# A nanobody against a GYD domain-containing protein

The target, a GYD domain-containing protein from Pseudomonadota: MSYVTVSNWNLESWDDSMLGIAQDKFVPMIQALGATTVSMVRTGDLSMMVVTHYPDGETAKIAAEKISEIRSEAAAEFSMSLVSVQAGEVLASG

The starting nanobody (VHH): QVQLQESGGGLVQAGGSLRLSCAASGSDFIFNSLGWYRQAPGKEREFVAGITLFDKIKYADSVKGRFTISRDNAKNTVYLQMNSLKPEDTAVYYCAVRGLRPGPIVLDDESEYDYWGQGTQVTVSS

This is the structural model for those sequences.
Amino acid sequence: MSYVTVSNWNLESWDDSMLGIAQDKFVPMIQALGATTVSMVRTGDLSMMVVTHYPDGETAKIAAEKISEIRSEAAAEFSMSLVSVQAGEVLASG
Amino acid sequence: QVQLQESGGGLVQAGGSLRLSCAASGSDFIFNSLGWYRQAPGKEREFVAGITLFDKIKYADSVKGRFTISRDNAKNTVYLQMNSLKPEDTAVYYCAVRGLRPGPIVLDDESEYDYWGQGTQVTVSS
């Protein structure tokens, strides 16, 4: 069964270069860990959500430690704060 | 187990240019931060340039405007383009790799780097 993680972030400031960094660095890094899709979604002036699909929960579990390290370094480099993480199996989709 | 191989060093006249390359193997290169350091005879090794996994860049003041660091993740290679070379740039140049780990990245602290290349000699004649 496919598996999804959702992380929510607050930013201290928005920089237009963030879109390029997200597309050129963050998305490929997460995909290299086995994600099938990665969506980085602006949810407010200084907030965003990252939605990551994996083919199964085992792939997500294996990726989790390195994802946590990426989050820690990104938080320090871009003055971002992780607000929450939720994850689960996909029960239905279309 | 990371292995680093520098190339591109040599003898060049003052005002000339060289491009150093450092090919990395045995690492997840996309997750690495990279640095170039140099050491002249009888001197301590000093920071030249660094680039994080997020492509944030730092240069030593002595090379700013003359040297350019870049990386090619598809080739697992970091580069140092050195222009307007001076006799003072004569040194052995080392590339270095920092693995992914929690905390801020400090490019100009050599204790941050886990693996080092063997070095390549750059000699600038007047």
């Amino acid at each position: 069964m496919s598996y999804v993680t959702v992380s929510n972030w607050n930013l201290e400031s928005w920089d237009d270069s963030m879109l390029g960094i997200a597309q050129d660095k963050f998305v490929p890094m997460i995909q290299a860990l086995g994600a099938t899709t990665v969506s980085m979604v602006r949810t407010g002036d200084l907030s965003m959500m990252v939605v990551t699909h994996y083919p199964d929960g085992e792939t997500a579990k294996i990726a989790a430690e390195k994802i946590s390290e990426i989050r820690s370094e990104a938080a320090a480099e871009f003055s971002m704060s992780l607000v929450s993480v939720q994850a689960g199996e996909v029960l239905a989709s279309g | 187990q990371v292995q680093l191989q520098e190339s591109g060093g040599g003898l060049v006249q003052a005002g000339g240019s060289l491009r150093l390359s450092c090919a990395a193997s045995g690492s997840d290169f996309i997750f690495n931060s990279l640095g170039w350091y140099r050491q002249a005879p009888g001197k301590e090794r000093e920071f030249v340039a660094g680039i994080t996994l997020f492509d944030k860049i730092k240069y030593a003041d002595s090379v700013k405007g003359r040297f350019t660091i870049s990386r090619d993740n598809a080739k697992n290679t970091v580069y140092l383009q050195m222009n307007s070379l001076k006799p003072e740039d004569t040194a052995v140049y080392y590339c270095a790799v920092r693995g992914l780990r929690p905390g801020p990245i400090v490019l100009d602290d050599e204790s941050e780097y886990d693996y080092w290349g063997q070095g390549t000699q750059v000699t600038v004649s007047s």

The site is helical. Target residues F26, M29, L33, I70 and F78 offer a hydrophobic surface, bordered by the charges of K25, K66, E69, E73 and E77. Residues are numbered sequentially along each chain, without an antibody numbering scheme.

All structures and outcomes here come from computation, with no laboratory measurement behind them. Each candidate is built from, and compared with, the working design, the best so far.

## F54T

Binder residue F54, in CDR2, nestles among the target's F26, M29, E73, A74, E77 and F78. With threonine here, the candidate is a poorer predicted binder. It has no reliable docked arrangement, probably because a short, polar side chain cannot fill the ring's place.

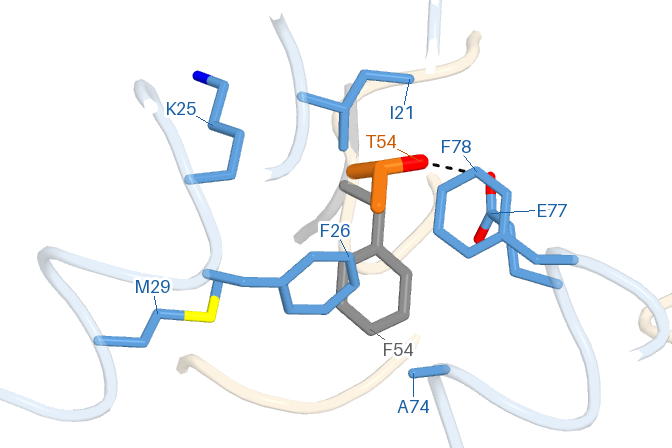
F54T near target I21, K25, F26, M29, A74, E77 and F78, with the old side chain gray, the new one orange and the target's residues blue. Dashes in these pictures mark polar contacts in a single prediction; the description keeps to bonds found in a majority of the models.

## F54Y

This swap adds a hydroxyl to the same ring, which lies against target F26, M29 and F78. The result is a poorer predicted binder, again with an uncertain placement. The hydroxyl may lack room or a hydrogen-bonding partner in these largely nonpolar surroundings.

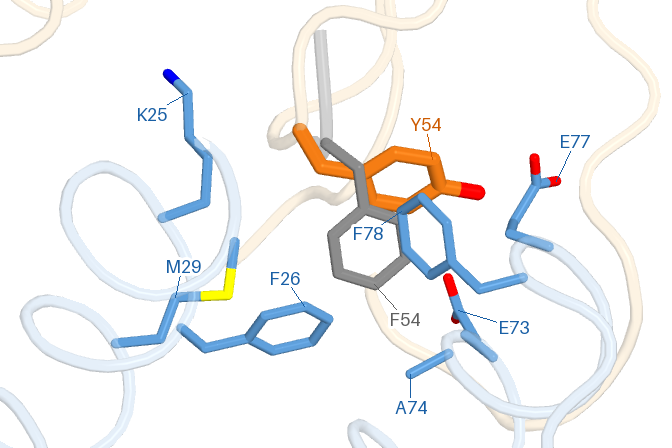
F54Y, laid onto the earlier design's pose, with target K25, F26, M29, E73, A74, E77 and F78.

## L53E

Next door in CDR2, the binder's L53 rests on target M29. Glutamate makes a poorer predicted binder, one that cannot be positioned with confidence. A carboxylate likely suits neither the greasy methionine nor the negative charge of nearby target E73.

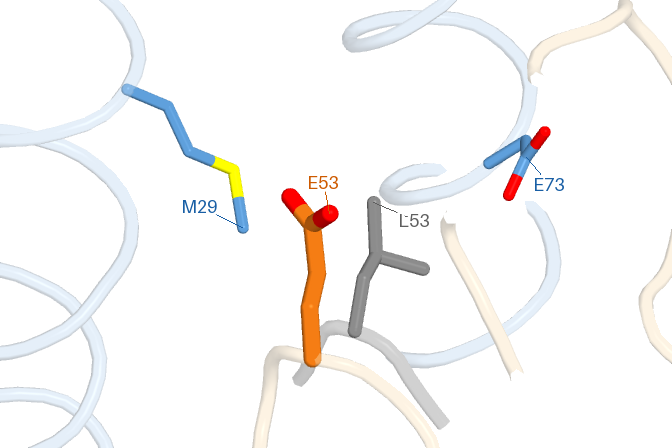
L53E, laid onto the earlier design's pose, with target M29 and E73.

## I30P

In CDR1, I30 leans against the target's P28 and M29. The proline candidate is a poorer predicted binder, and its binding geometry is unresolved. Proline restricts the backbone and removes an amide hydrogen, so it may distort the loop as well as shorten its reach.

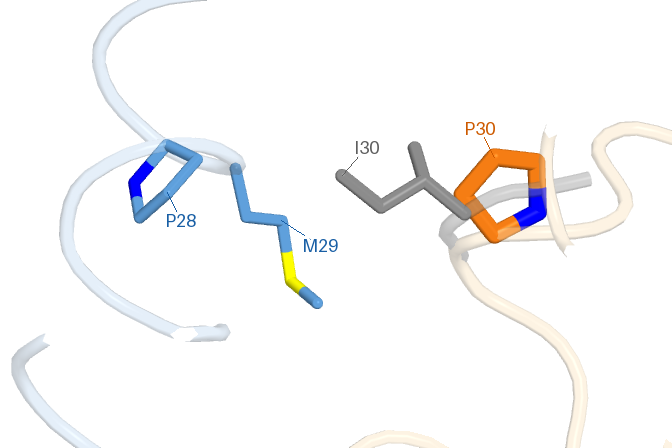
I30P beside target P28 and M29.

## L100Y

L100, in CDR3, lies against target I70 and along K66, E69 and E73. Tyrosine gives a poorer predicted binder. No dependable pose emerges, perhaps because the long, rigid ring does not fit where leucine sits. The starting sequence remains the working design.

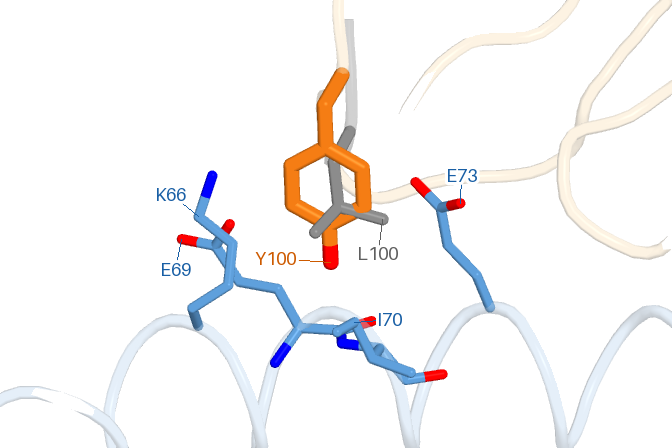
L100Y among target K66, E69, I70 and E73.

## P102G/G103R

Further along CDR3, P102 brushes target E69, S72 and E73, while G103 grazes S72 and E73. Swapping both yields a better predicted binder, which becomes the working design.

The backbone of G102 now hydrogen-bonds to target E73, whereas R103 only skims that residue. The binder's P104 settles on target A76, and its I105 leaves E73. Replacing proline frees an amide hydrogen and may let the loop reshape, but neither swap can be credited alone.

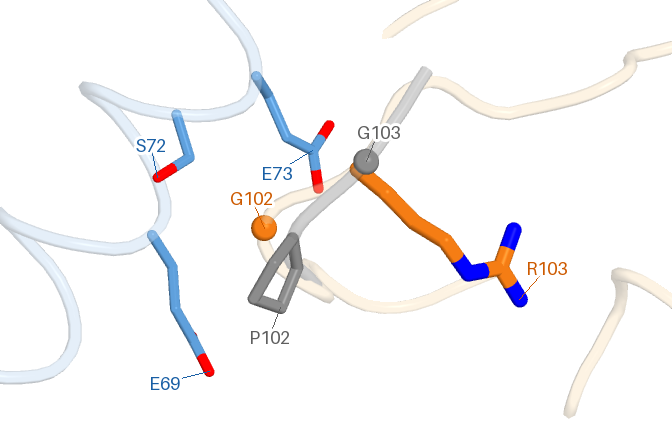
P102G/G103R with target E69, S72 and E73.

## G99L

G99, also in CDR3, has no lasting contact with the target. The leucine candidate is a better predicted binder and takes over as the working design. L99 makes no steady contact either, and the binder's K56 loses a hydrogen bond to the backbone of target E77. The contacts do not explain the gain; leucine may restrain the loop in a useful shape.

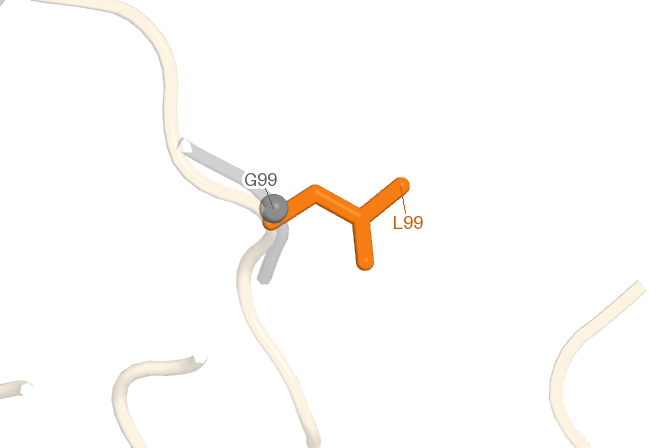
G99L, with no target residue close enough to be drawn.

## F31L/R103Y

F31, in CDR1, covers target M29, L33, K66 and I70, while R103 has only a glancing contact with E73. Together the swaps give a comparable predicted binder, and neither is kept.

L31 holds M29, L33 and I70 but lets go of K66, and Y103 stays at the fringe of E73. The binder's T52 loses its hydrogen bond and packing with target E77. Leucine appears adequate for the hydrophobic patch, although opposing effects of the swaps could cancel.

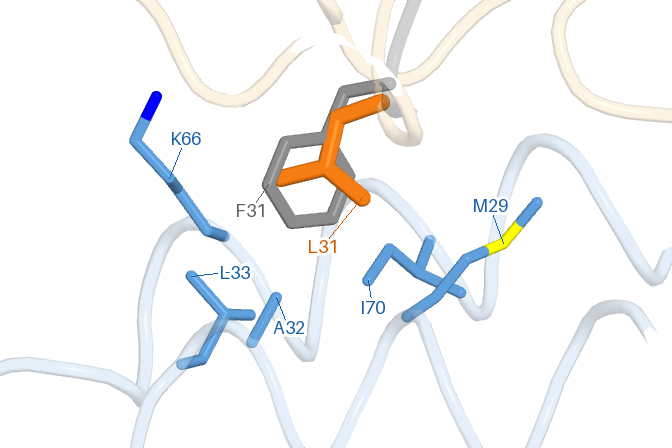
F31L with target M29, A32, L33, K66 and I70.

## T52L

In the working design, T52 of CDR2 sits against target E77 and hydrogen-bonds to it. Leucine here makes a poorer predicted binder. It hardly reaches E77, though the binder's L53 picks up contact with target E73. The likely cost is the missing hydroxyl, since leucine offers an acidic neighbour no polar partner.

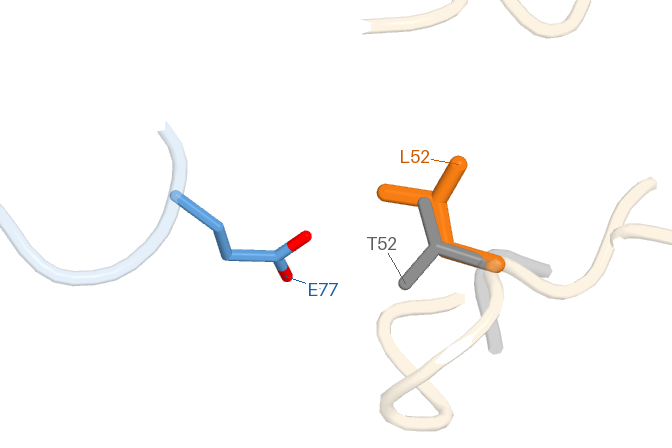
T52L next to target E77.

## R101N

R101, in CDR3, hydrogen-bonds to target E73 through its backbone. With asparagine, the candidate is a far better predicted binder and becomes the working design.

N101 keeps the backbone bond. In CDR1, D28 regains a salt bridge to target K66 that was present at the start, while F31 loses contact with that lysine. These shifts hardly account for so large a gain. Arginine's charge seems unnecessary despite the acids nearby, and asparagine may better support the loop's turn.

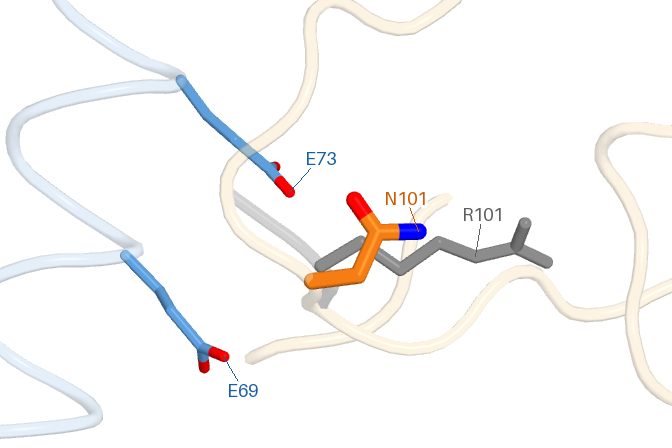
R101N with target E69 and E73.

## G102Y

The binder's G102 also uses its backbone to hydrogen-bond to target E73. Tyrosine produces a far poorer predicted binder.

The backbone bond moves to target S72, and the salt bridges from binder D28 to K66 and from binder R98 to E73 disappear. F54 trades target I70 for I21, while F31 gains K66 and L53 gains E73. Such widespread change suggests that a side chain here disturbs the loop and shifts the whole nanobody.

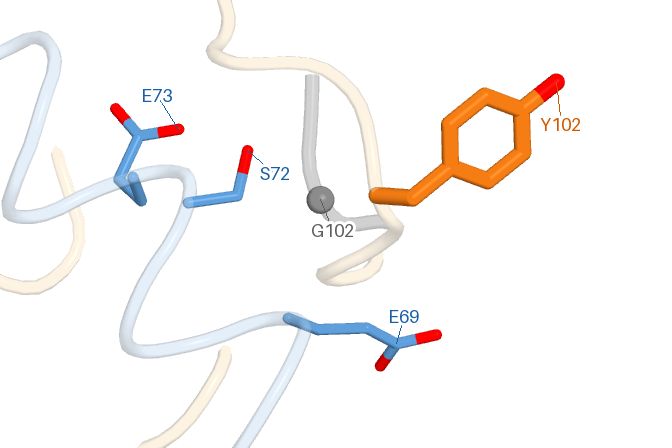
G102Y with target E69, S72 and E73.

## L53F

This swap puts an aromatic ring in place of the leucine resting on target M29. The candidate is a far poorer predicted binder.

F53 itself touches more of the target, spanning F26, M29 and E73, and binder K56 gains a salt bridge to E77. However, F54 loses M29, and T52 loses both its hydrogen bond and its packing with E77. The larger ring probably crowds its CDR2 neighbours out of position.

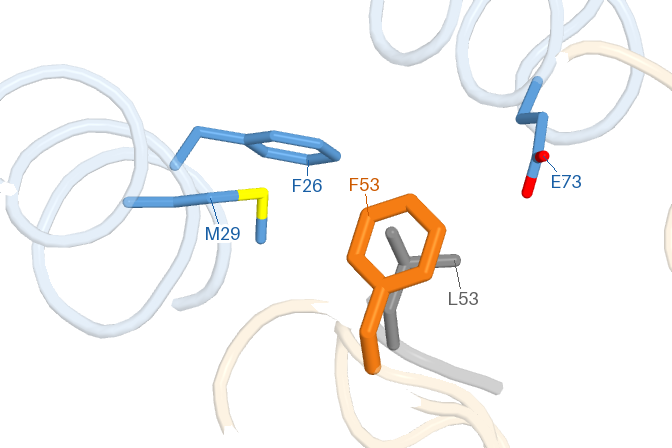
L53F against target F26, M29 and E73.

## L100A

Alanine trims the CDR3 leucine that contacts target K66, E69, I70 and E73. A poorer predicted binder results. A100 no longer reaches I70 and only brushes the others, and binder D28 loses its salt bridge to K66. Since tyrosine also fares worse, the position seems to need a medium-sized hydrophobic side chain.

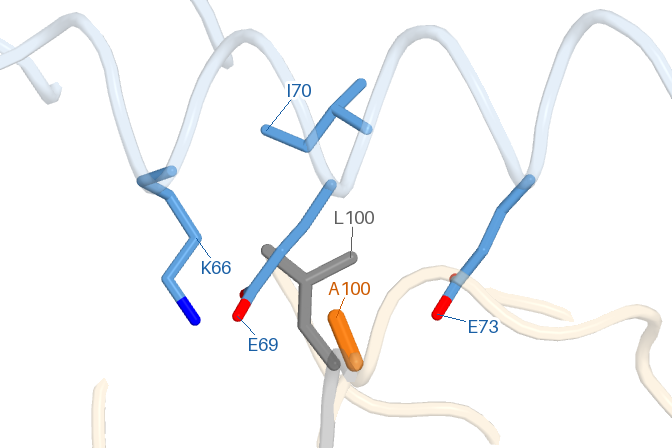
L100A with target K66, E69, I70 and E73.

## K56N

K56, in CDR2, lies alongside target E77. The asparagine candidate is an about equally good predicted binder, so lysine stays. N56 preserves the packing and adds a hydrogen bond to E77, suggesting that a neutral polar group serves as well here as a positive charge.

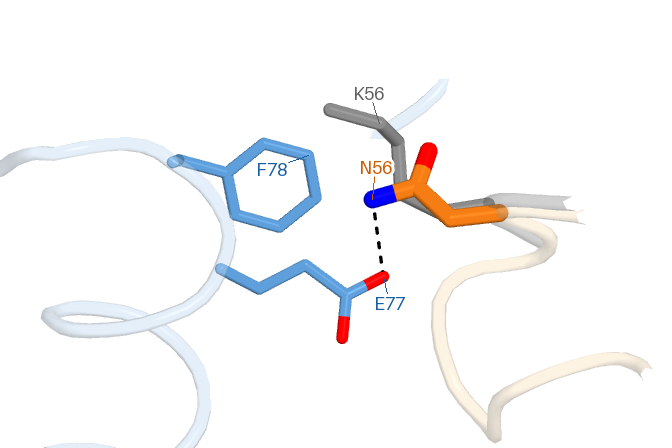
K56N near target E77 and F78.

## K56R/G102T

These swaps replace the lysine beside target E77 and the glycine whose backbone bonds to E73. The combination is a far poorer predicted binder.

R56 forms a salt bridge with E77, but T102 bonds to S72 instead of E73. The binder's N101 loses its bond to E73 and D28 its bridge to K66. F54 again exchanges I70 for I21, while L53 and P104 gain contact with E73. The resemblance to G102Y points toward the loss of glycine, although the effects cannot be separated.

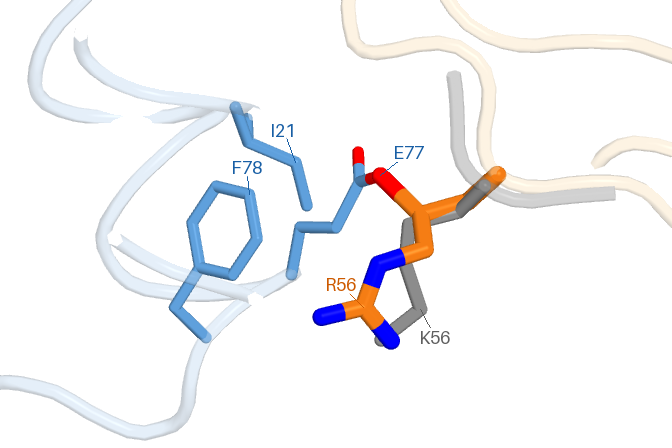
K56R with target I21, E77 and F78.

## D28K/L53R

The binder's D28 pairs with target K66, and its L53 contacts M29. Making both positively charged gives a far poorer predicted binder, with no trustworthy pose. K28 would be expected to repel K66, and R53 would bring charge to a hydrophobic contact. Either or both could be responsible.

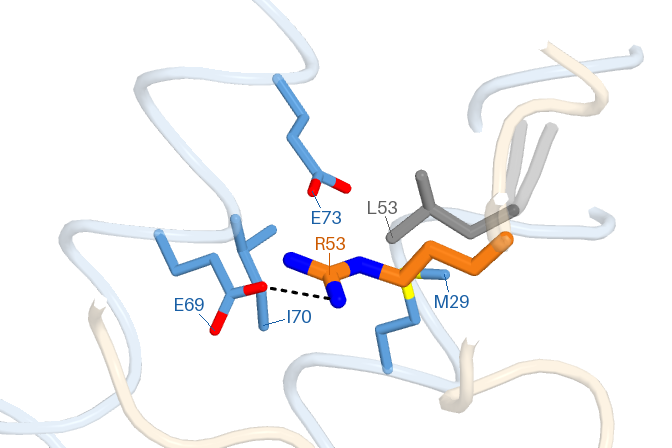
L53R with target M29, E69, I70 and E73.

## What the target wants from a binder

The best design overall carries G99L/R101N/P102G/G103R, all in CDR3. It is a far better predicted binder than the start, and its interface is modelled with confidence.

Its sequence: QVQLQESGGGLVQAGGSLRLSCAASGSDFIFNSLGWYRQAPGKEREFVAGITLFDKIKYADSVKGRFTISRDNAKNTVYLQMNSLKPEDTAVYYCAVRLLNGRPIVLDDESEYDYWGQGTQVTVSS

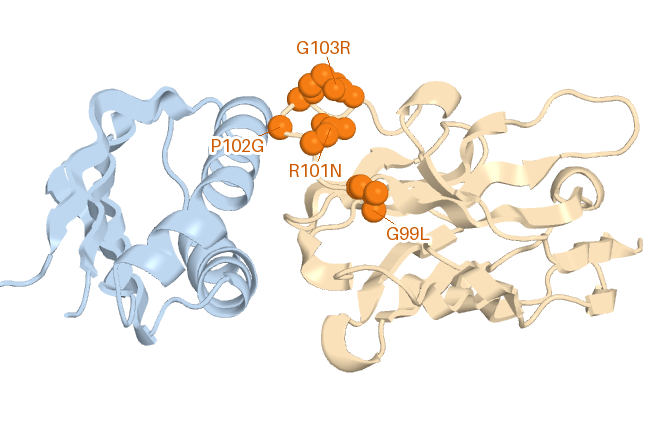
The final complex, with the target pale blue, the binder pale orange and the side chains that differ from the start as orange spheres.

The predictions favor a closely fitted hydrophobic centre. Binder position 54 is best served by phenylalanine, set against target F26, M29, I70 and F78. Leucine suits position 53 on M29 and position 100 on I70. I30 and F31 extend the cover over M29 and L33, with leucine apparently tolerated at 31.

Around this centre, the favored design pairs binder D28 with target K66, D55 with K25, and R98 with E73. Target E77 is met by the hydroxyl of T52 and by lysine or asparagine at 56. In CDR3, the predictions favor asparagine at 101 and glycine at 102, both bonding to E73 through the backbone, along with P104 on A76 and leucine at 99 despite its lack of steady contact.

They disfavor proline at 30, leucine at 52, charge or extra bulk at 53, threonine or tyrosine at 54, a much larger or smaller residue at 100, and a bulky side chain at 102. An added contact appears to be worth little when it displaces the ones around it.